# Designing a minibinder for a 4'-phosphopantetheinyl transferase domain

The target is a 4'-phosphopantetheinyl transferase domain-containing protein from the Terrabacteria group.

Target sequence: MAARFAAKEAVMKALGVGLGNVRFREIEVTKDSSGRPSLTLHGTAAQLAADTGVRRWHLSLSHTSTVAEALVIAE

Starting minibinder: MPKRIESVSIEASRGDDGRPILRADIAYIDETGGRRRLVIVILGADDSDPESIERLVERVVEAIRRILSQ

Backbone model:
Amino acid sequence: MAARFAAKEAVMKALGVGLGNVRFREIEVTKDSSGRPSLTLHGTAAQLAADTGVRRWHLSLSHTSTVAEALVIAE
Amino acid sequence: MPKRIESVSIEASRGDDGRPILRADIAYIDETGGRRRLVIVILGADDSDPESIERLVERVVEAIRRILSQ
Repeated sequence: MAARFAAKEAVMKALGVGLGNVRFREIEVTKDSSGRPSLTLHGTAAQLAADTGVRRWHLSLSHTSTVAEALVIAE
Repeated sequence: MPKRIESVSIEASRGDDGRPILRADIAYIDETGGRRRLVIVILGADDSDPESIERLVERVVEAIRRILSQ
């Protein structure tokens, strides 16, 4: 749960925007067929990613007992 | 073109629910001249906690080494 929020924050920063430009629900954290976390962007977020030339996203999630961590690469 | 780091920034903030956030943003240029961004977010980590800052810095150094060694 908390790691999904961290991932959405990371995507917004990778795109250079805040909540006013893109909504959290437009950034979806899902699992692929192998169970690994993945990103799907919708609406304005998808448009912005395309406009800035992002072709692919890498996502890694982890957590400890006290913190949640997300690493996002925009390619 | 040689790979290079353009900038590294670290900031502390709070989410809408008041939870502390530590964030690092690494901008770099890949071998083709393409601009890339790597962002690390740690949710629940406070900027007044030295161990949390150290953890983020270690992650950043690790990320930079991987970027430059590829």

All structures and binding outcomes here are computed predictions, not measurements.

## Variant 1

Q: What does p.Val41Ser do in the binder's third strand?

A: It is predicted to impair binding. Serine keeps the backbone hydrogen bond to target Ala70 but loses valine's contacts with Ala6, Glu9 and Ala10 on the target helix. This alanine-rich patch probably needs a nonpolar partner.

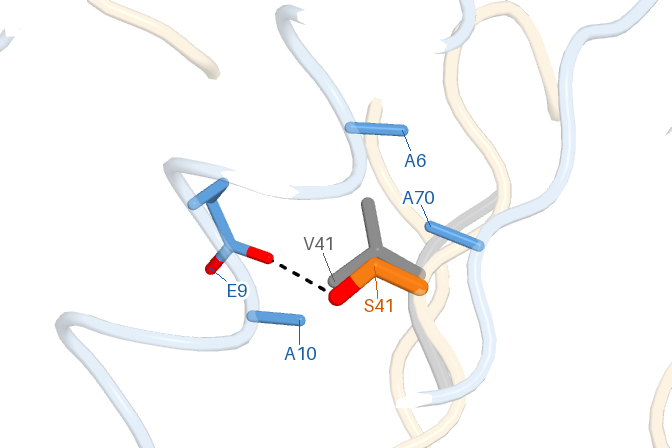
Substitution p.Val41Ser near target Ala6, Glu9, Ala10 and Ala70, with the old side chain gray, the new one orange and target residues blue. Dashes in these pictures mark polar contacts in a single prediction; the text follows the consensus of the predictions, so the two can differ.

## Variant 2

Q: How does the larger p.Val41Phe fare?

A: It is predicted to bind worse. The binder shifts, placing the ring against target Ala10, Lys13, Ala14 and Val72 and moving the backbone bond from Ala70 to Val72. Binder Arg59 loses its salt bridge to target Glu69. Phenylalanine seems too bulky for valine's place.

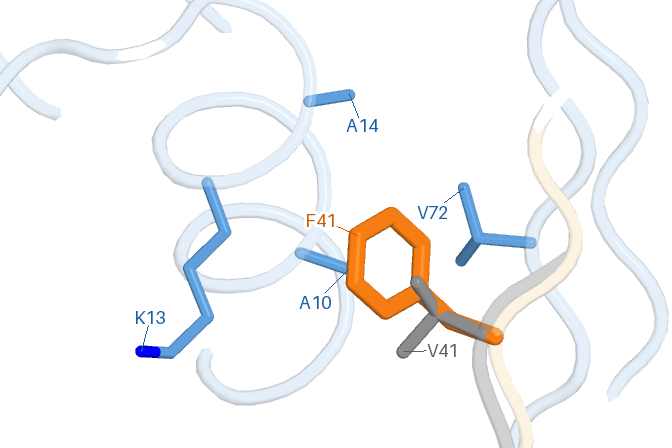
Substitution p.Val41Phe with target Ala10, Lys13, Ala14 and Val72, the old binder overlaid on the new pose.

## Variant 3

Q: What follows from p.Arg37Gln, early in the third strand?

A: Predicted binding is about unchanged. Both residues touch target Ala14 and form a backbone bond with Ala74, neither of which requires a charge.

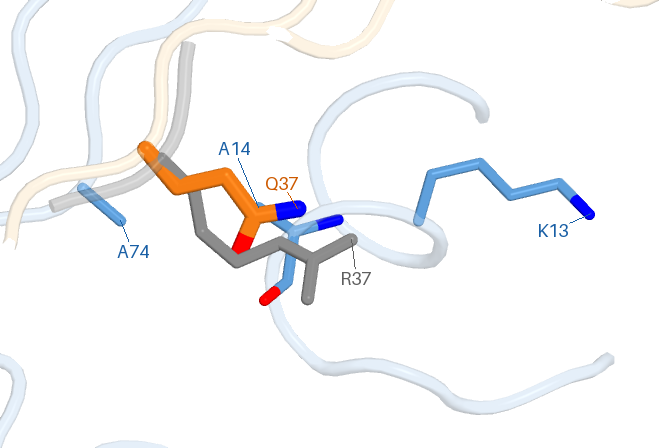
Substitution p.Arg37Gln with target Lys13, Ala14 and Ala74.

## Variant 4

Q: What happens with p.Arg55Tyr in the binder's helix?

A: This is a predicted gain and becomes the best design so far. Arginine had no steady contact, whereas tyrosine rests against target Glu69 and hydrogen-bonds to it, plausibly helping to anchor the helix. Binder Ile40 now touches Glu69 too.

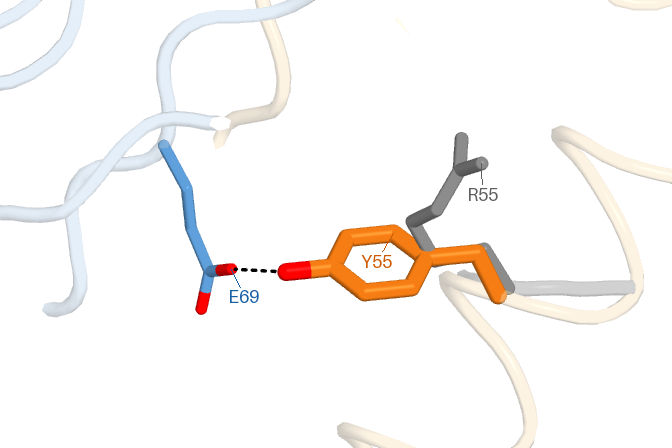
Substitution p.Arg55Tyr with target Glu69.

## Variant 5

Q: What is the effect of p.Arg36Pro, in the loop before the third strand?

A: It is predicted to boost binding and is carried forward. Proline keeps the contact with target Glu75 while removing a positive charge near target Arg55. Less repulsion and a stiffer loop may both help. Binder Leu43 also moves from target Ala2 to Ala6.

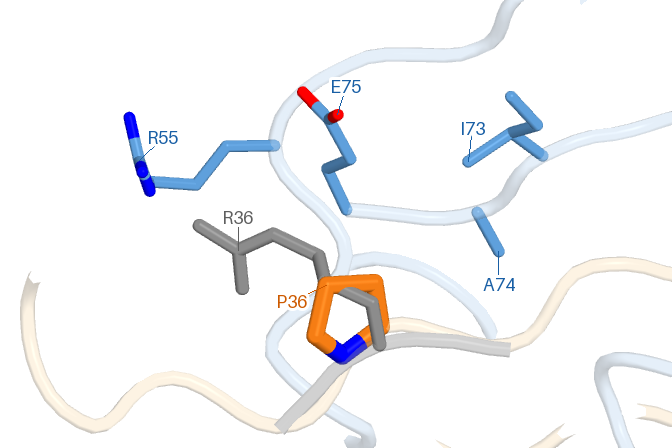
Substitution p.Arg36Pro with target Arg55, Ile73, Ala74 and Glu75.

## Variant 6

Q: What do p.Gly34Arg, p.Val39Ile, p.Ile42Gly and p.Asp47Pro do together?

A: They are predicted to improve binding, and all are kept in the new best design so far. In the binder's loop, Arg34 hydrogen-bonds to the backbone of target Gly53 and lies against target Arg55 despite their like charges. Ile39 retains valine's contacts with target Ala10, Lys13, Ala14 and Val72.

Gly42 gives up close contact with target Val67 and Glu69, and position 47 still has no lasting contact. Binder Asp25 gains a salt bridge to target Lys13. This comparison cannot apportion the credit.

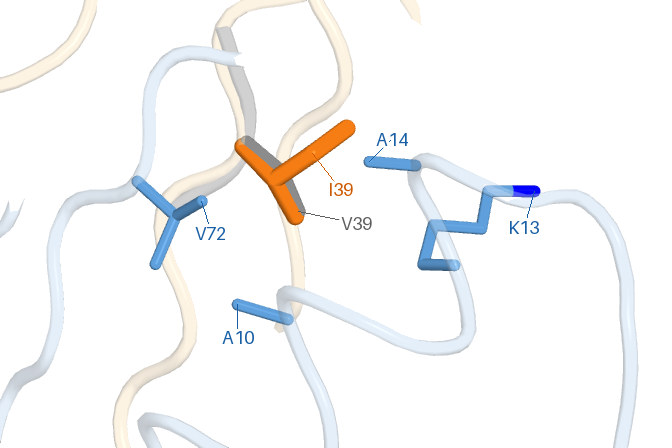
Substitution p.Val39Ile with target Ala10, Lys13, Ala14 and Val72.

## Variant 7

Q: Does p.Val61Ala in the binder's helix matter?

A: The model sees essentially no change in binding. Neither side chain engages the target consistently, and Val61 stays.

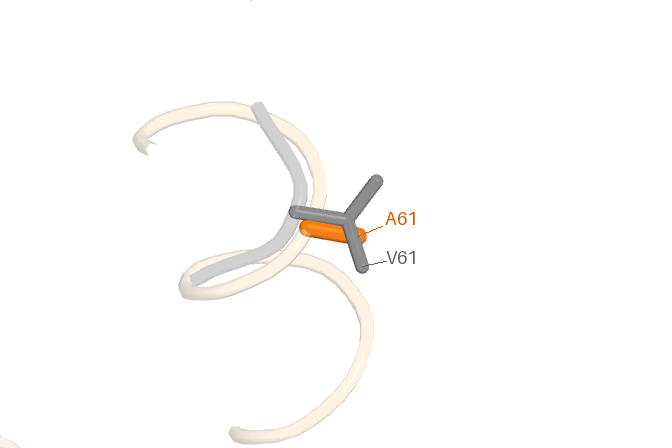
Substitution p.Val61Ala, with no target residue close enough to draw.

## Variant 8

Q: What about p.Ala45Val, in the loop after the third strand?

A: The variant is less likely to bind, by the model. Both residues touch target Val67, so the local contact does not explain the loss. The disappearance of the salt bridge from binder Asp25 to target Lys13 may contribute.

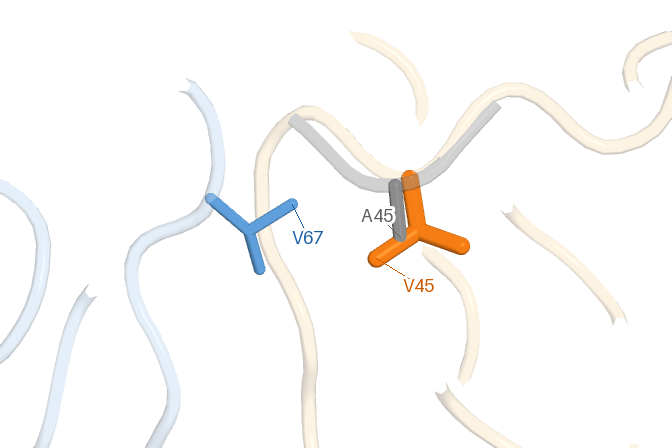
Substitution p.Ala45Val with target Val67.

## Variant 9

Q: How does p.Pro36Gln compare with the best design so far?

A: It is predicted to bind far worse. The binder adopts a different pose, with glutamine hydrogen-bonding to target Arg55 instead of touching Glu75. Since glutamine is also neutral, proline's value probably includes shaping the loop.

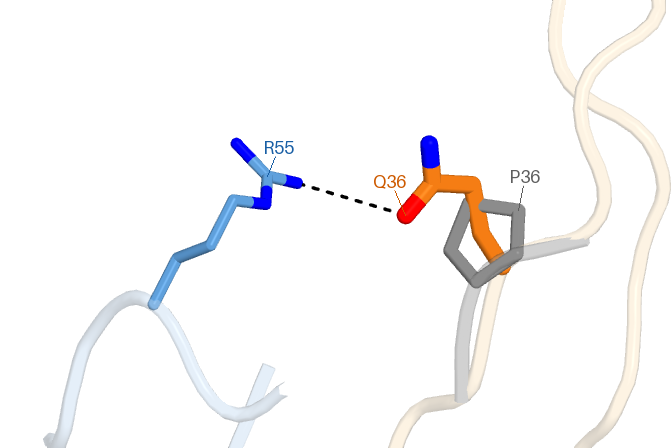
Substitution p.Pro36Gln with target Arg55, the old binder overlaid on the new pose.

## Variant 10

Q: What does reversing a loop charge with p.Arg34Asp do?

A: It brings a large predicted loss. Aspartate might seem suited to target Arg55, but it finds no steady partner, and the bond to target Gly53 vanishes. The binder shifts, and its Glu11 loses a salt bridge to target Lys13. Arginine's reach and hydrogen bonding apparently outweigh charge matching.

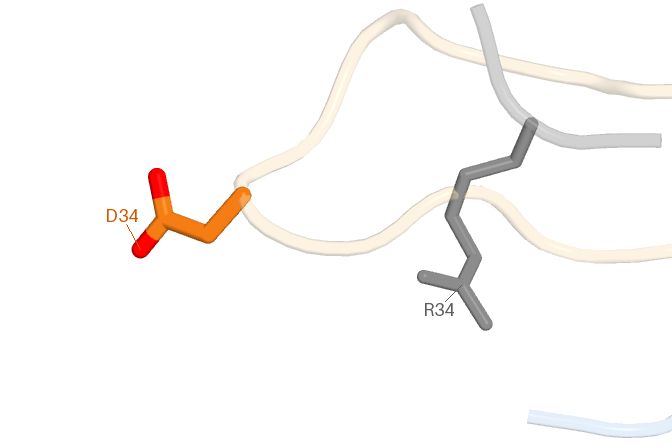
Substitution p.Arg34Asp, the old binder overlaid on the new pose, with no target residue close enough to draw.

## Variant 11

Q: How do p.Pro36Tyr, p.Leu38Met, p.Gly44Asn and p.Tyr55Leu fare together?

A: They are predicted to diminish binding sharply. Tyr36 touches target Ile73 as well as Glu75, Met38 keeps leucine's contacts with Leu71 and Ile73, and position 44 remains peripheral. Leu55 loses tyrosine's contact with target Thr64 and its bond to Glu69. That loss and the missing proline are plausible causes, though neither is isolated.

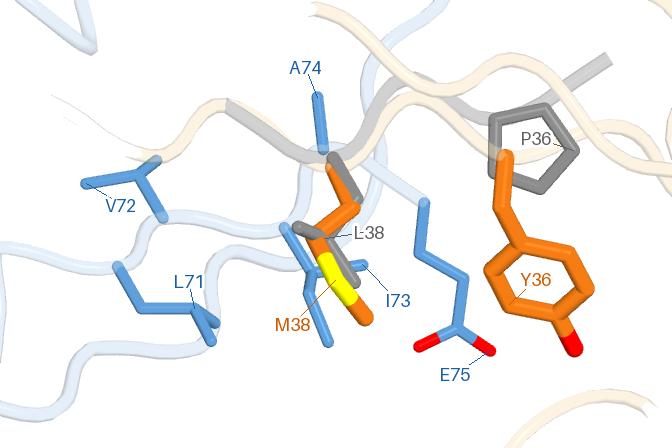
Substitutions p.Leu38Met and p.Pro36Tyr with target Leu71, Val72, Ile73, Ala74 and Glu75.

## Variant 12

Q: What results from p.Arg23Ser, p.Arg34Glu, p.Leu43Val and p.Arg59Pro?

A: This variant is far less likely to bind, by the model. Glu34 forms a salt bridge with target Arg55, but Ser23 and Pro59 forfeit bridges to target Glu9 and Glu69. The binder shifts, with Val43 bonding to target Ala70 instead of Ala68. Proline may also disturb the binder's helix, but the causes cannot be separated.

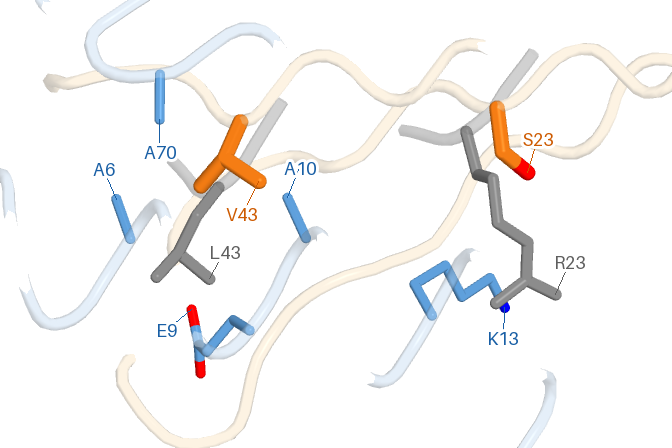
Substitutions p.Leu43Val and p.Arg23Ser with target Ala6, Glu9, Ala10, Lys13 and Ala70, the old binder overlaid on the new pose.

## Variant 13

Q: What happens on restoring glycine with p.Arg34Gly alone?

A: The predicted loss is large, and the model cannot place the binder reliably. Glycine has no side chain to reach target Gly53 or Arg55. Earlier designs docked with Gly34, so the dependence on arginine seems specific to this background.

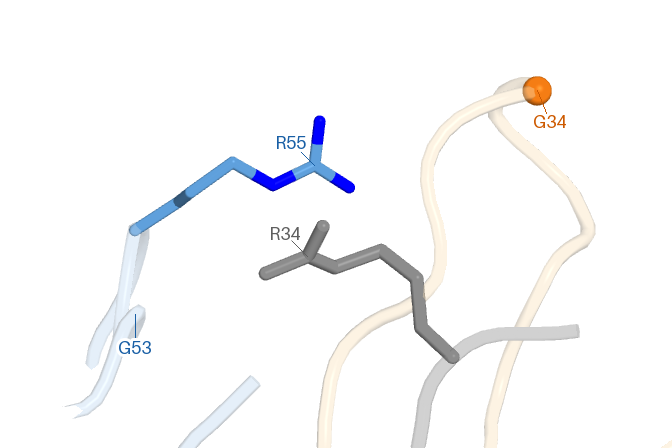
Substitution p.Arg34Gly with target Gly53 and Arg55, the variant overlaid on the earlier pose.

## Variant 14

Q: What do p.Arg34Gly, p.Pro36Arg, p.Glu54Arg and p.Tyr55Arg do as a set?

A: They are predicted to impair binding greatly. In a different pose, binder Arg55 forms a salt bridge with target Glu69, while Arg36 sits against the like-charged target Arg55. Binder positions 34 and 54 lack steady contacts. Removing Arg34 could suffice to explain the result.

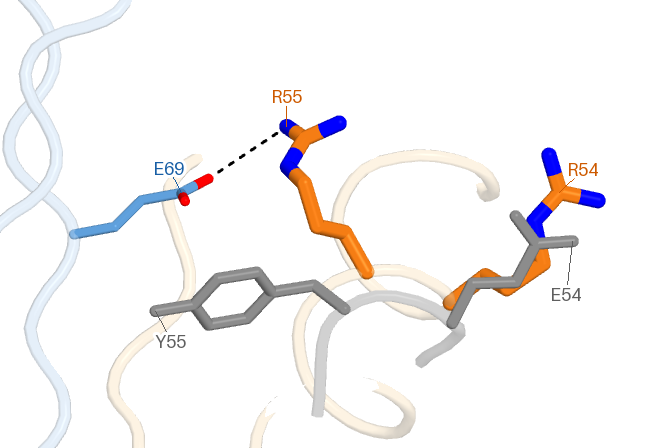
Substitutions p.Tyr55Arg and p.Glu54Arg with target Glu69, the old binder overlaid on the new pose.

## Variant 15

Q: How does the binder respond to p.Arg34Glu, p.Arg37Lys, p.Leu38Phe and p.Gly42Ser?

A: It is predicted to bind much worse. The strand slips: Phe38 takes over the backbone bond to target Ala74, Ser42 bonds to Ala70, and Lys37 forms a salt bridge with Glu75. Glu34 has no steady partner, and several contacts with target Lys13 disappear. No single substitution can be blamed.

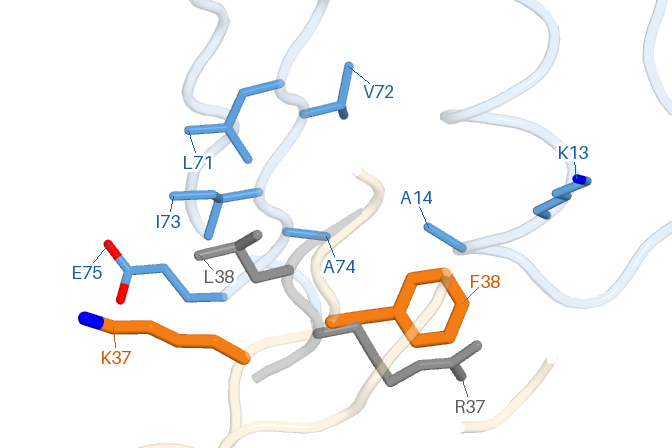
Substitutions p.Arg37Lys and p.Leu38Phe with target Lys13, Ala14 and Leu71 through Glu75.

## Variant 16

Q: What comes of p.Arg34Ala, p.Arg37Ile, p.Ile40Lys and p.Arg59Glu?

A: The result is a large predicted loss, with no trustworthy pose to inspect. Judging from the earlier pose, Lys40 would put a charge by target Leu71, and Glu59 could repel target Glu69. Losing Arg34 may be enough by itself.

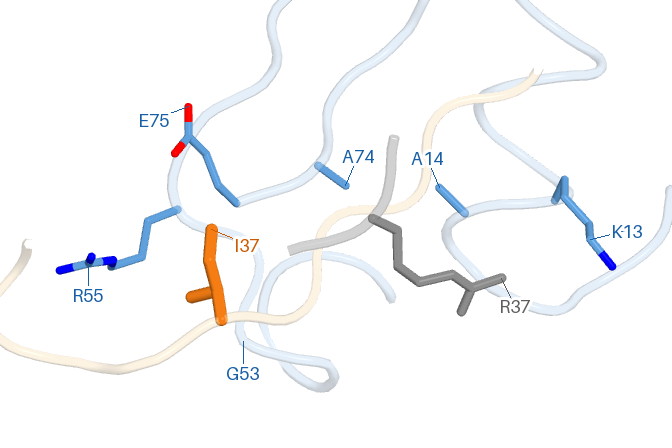
Substitution p.Arg37Ile with target Lys13, Ala14, Gly53, Arg55, Ala74 and Glu75, the variant overlaid on the earlier pose.

## Variant 17

Q: What does p.Leu43Asn do at the end of the third strand?

A: It is predicted to diminish binding greatly. Leucine lies against target Ala2 and Phe5, with a backbone bond to Ala68. Asparagine, in a different pose, bonds to the backbones of target Ala6 and Ala70. Its polar amide probably cannot replace leucine's hydrophobic contacts.

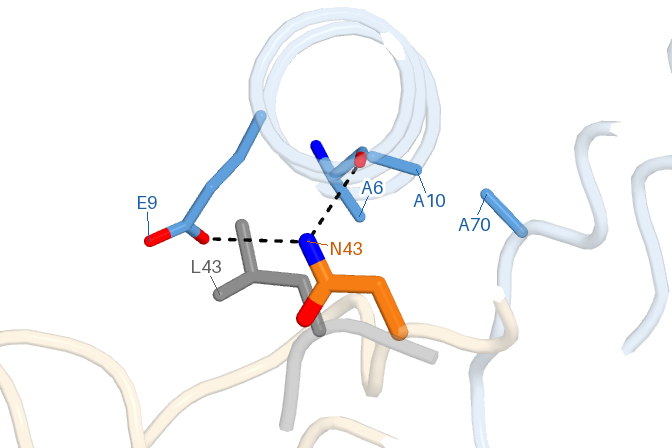
Substitution p.Leu43Asn with target Ala6, Glu9, Ala10 and Ala70, the old binder overlaid on the new pose.

## Variant 18

Q: How does p.Tyr55Trp in the binder's helix fare?

A: Predicted binding stays about level, so tyrosine is retained. Tryptophan also hydrogen-bonds to target Glu69, and touches Val67 instead of Thr64. Binder Asp25 loses its bridge to target Lys13, evidently a tolerable loss here. Either aromatic hydrogen-bond donor seems to suit this position.

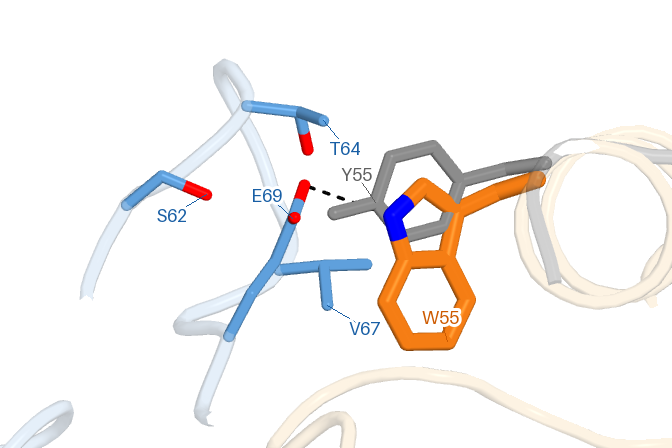
Substitution p.Tyr55Trp with target Ser62, Thr64, Val67 and Glu69.

## What the target wants

The overall best is variant 6, predicted to bind far better than the start, with a confidently modelled interface. It carries p.Gly34Arg, p.Arg36Pro, p.Val39Ile, p.Ile42Gly, p.Asp47Pro and p.Arg55Tyr.

Final sequence: MPKRIESVSIEASRGDDGRPILRADIAYIDETGRRPRLIIVGLGADPSDPESIEYLVERVVEAIRRILSQ

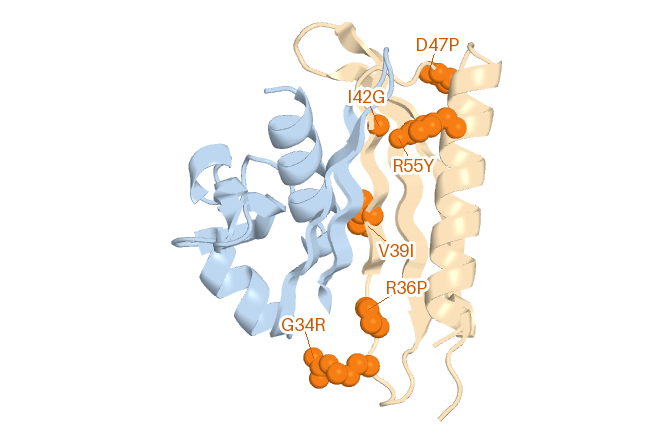
The final complex, with the target pale blue, the binder pale orange and side chains that differ from the start as orange spheres.

The predictions favor a binder strand whose positions 37, 39, 41 and 43 pair through their backbones with target Ala74, Val72, Ala70 and Ala68. Aliphatic side chains face the target helix: valine or isoleucine at 39, valine at 41 and leucine at 43. On the strand's other face, Leu38 and Ile40 cover target Leu71.

The binder's loop does best with Arg34 reaching target Gly53 and Pro36 beside Glu75. Its helix favors tyrosine or tryptophan at 55, bonding to target Glu69 alongside binder Arg59. Binder Glu11, Arg23 and Asp25 add salt bridges to target Lys13 and Glu9, though their individual worth is untested.

The predictions argue against polar residues at binder positions 41 and 43, extra bulk at 41 or 45, and replacing Arg34 or Pro36. A new salt bridge or hydrogen bond is a poor trade when it comes with a displaced strand.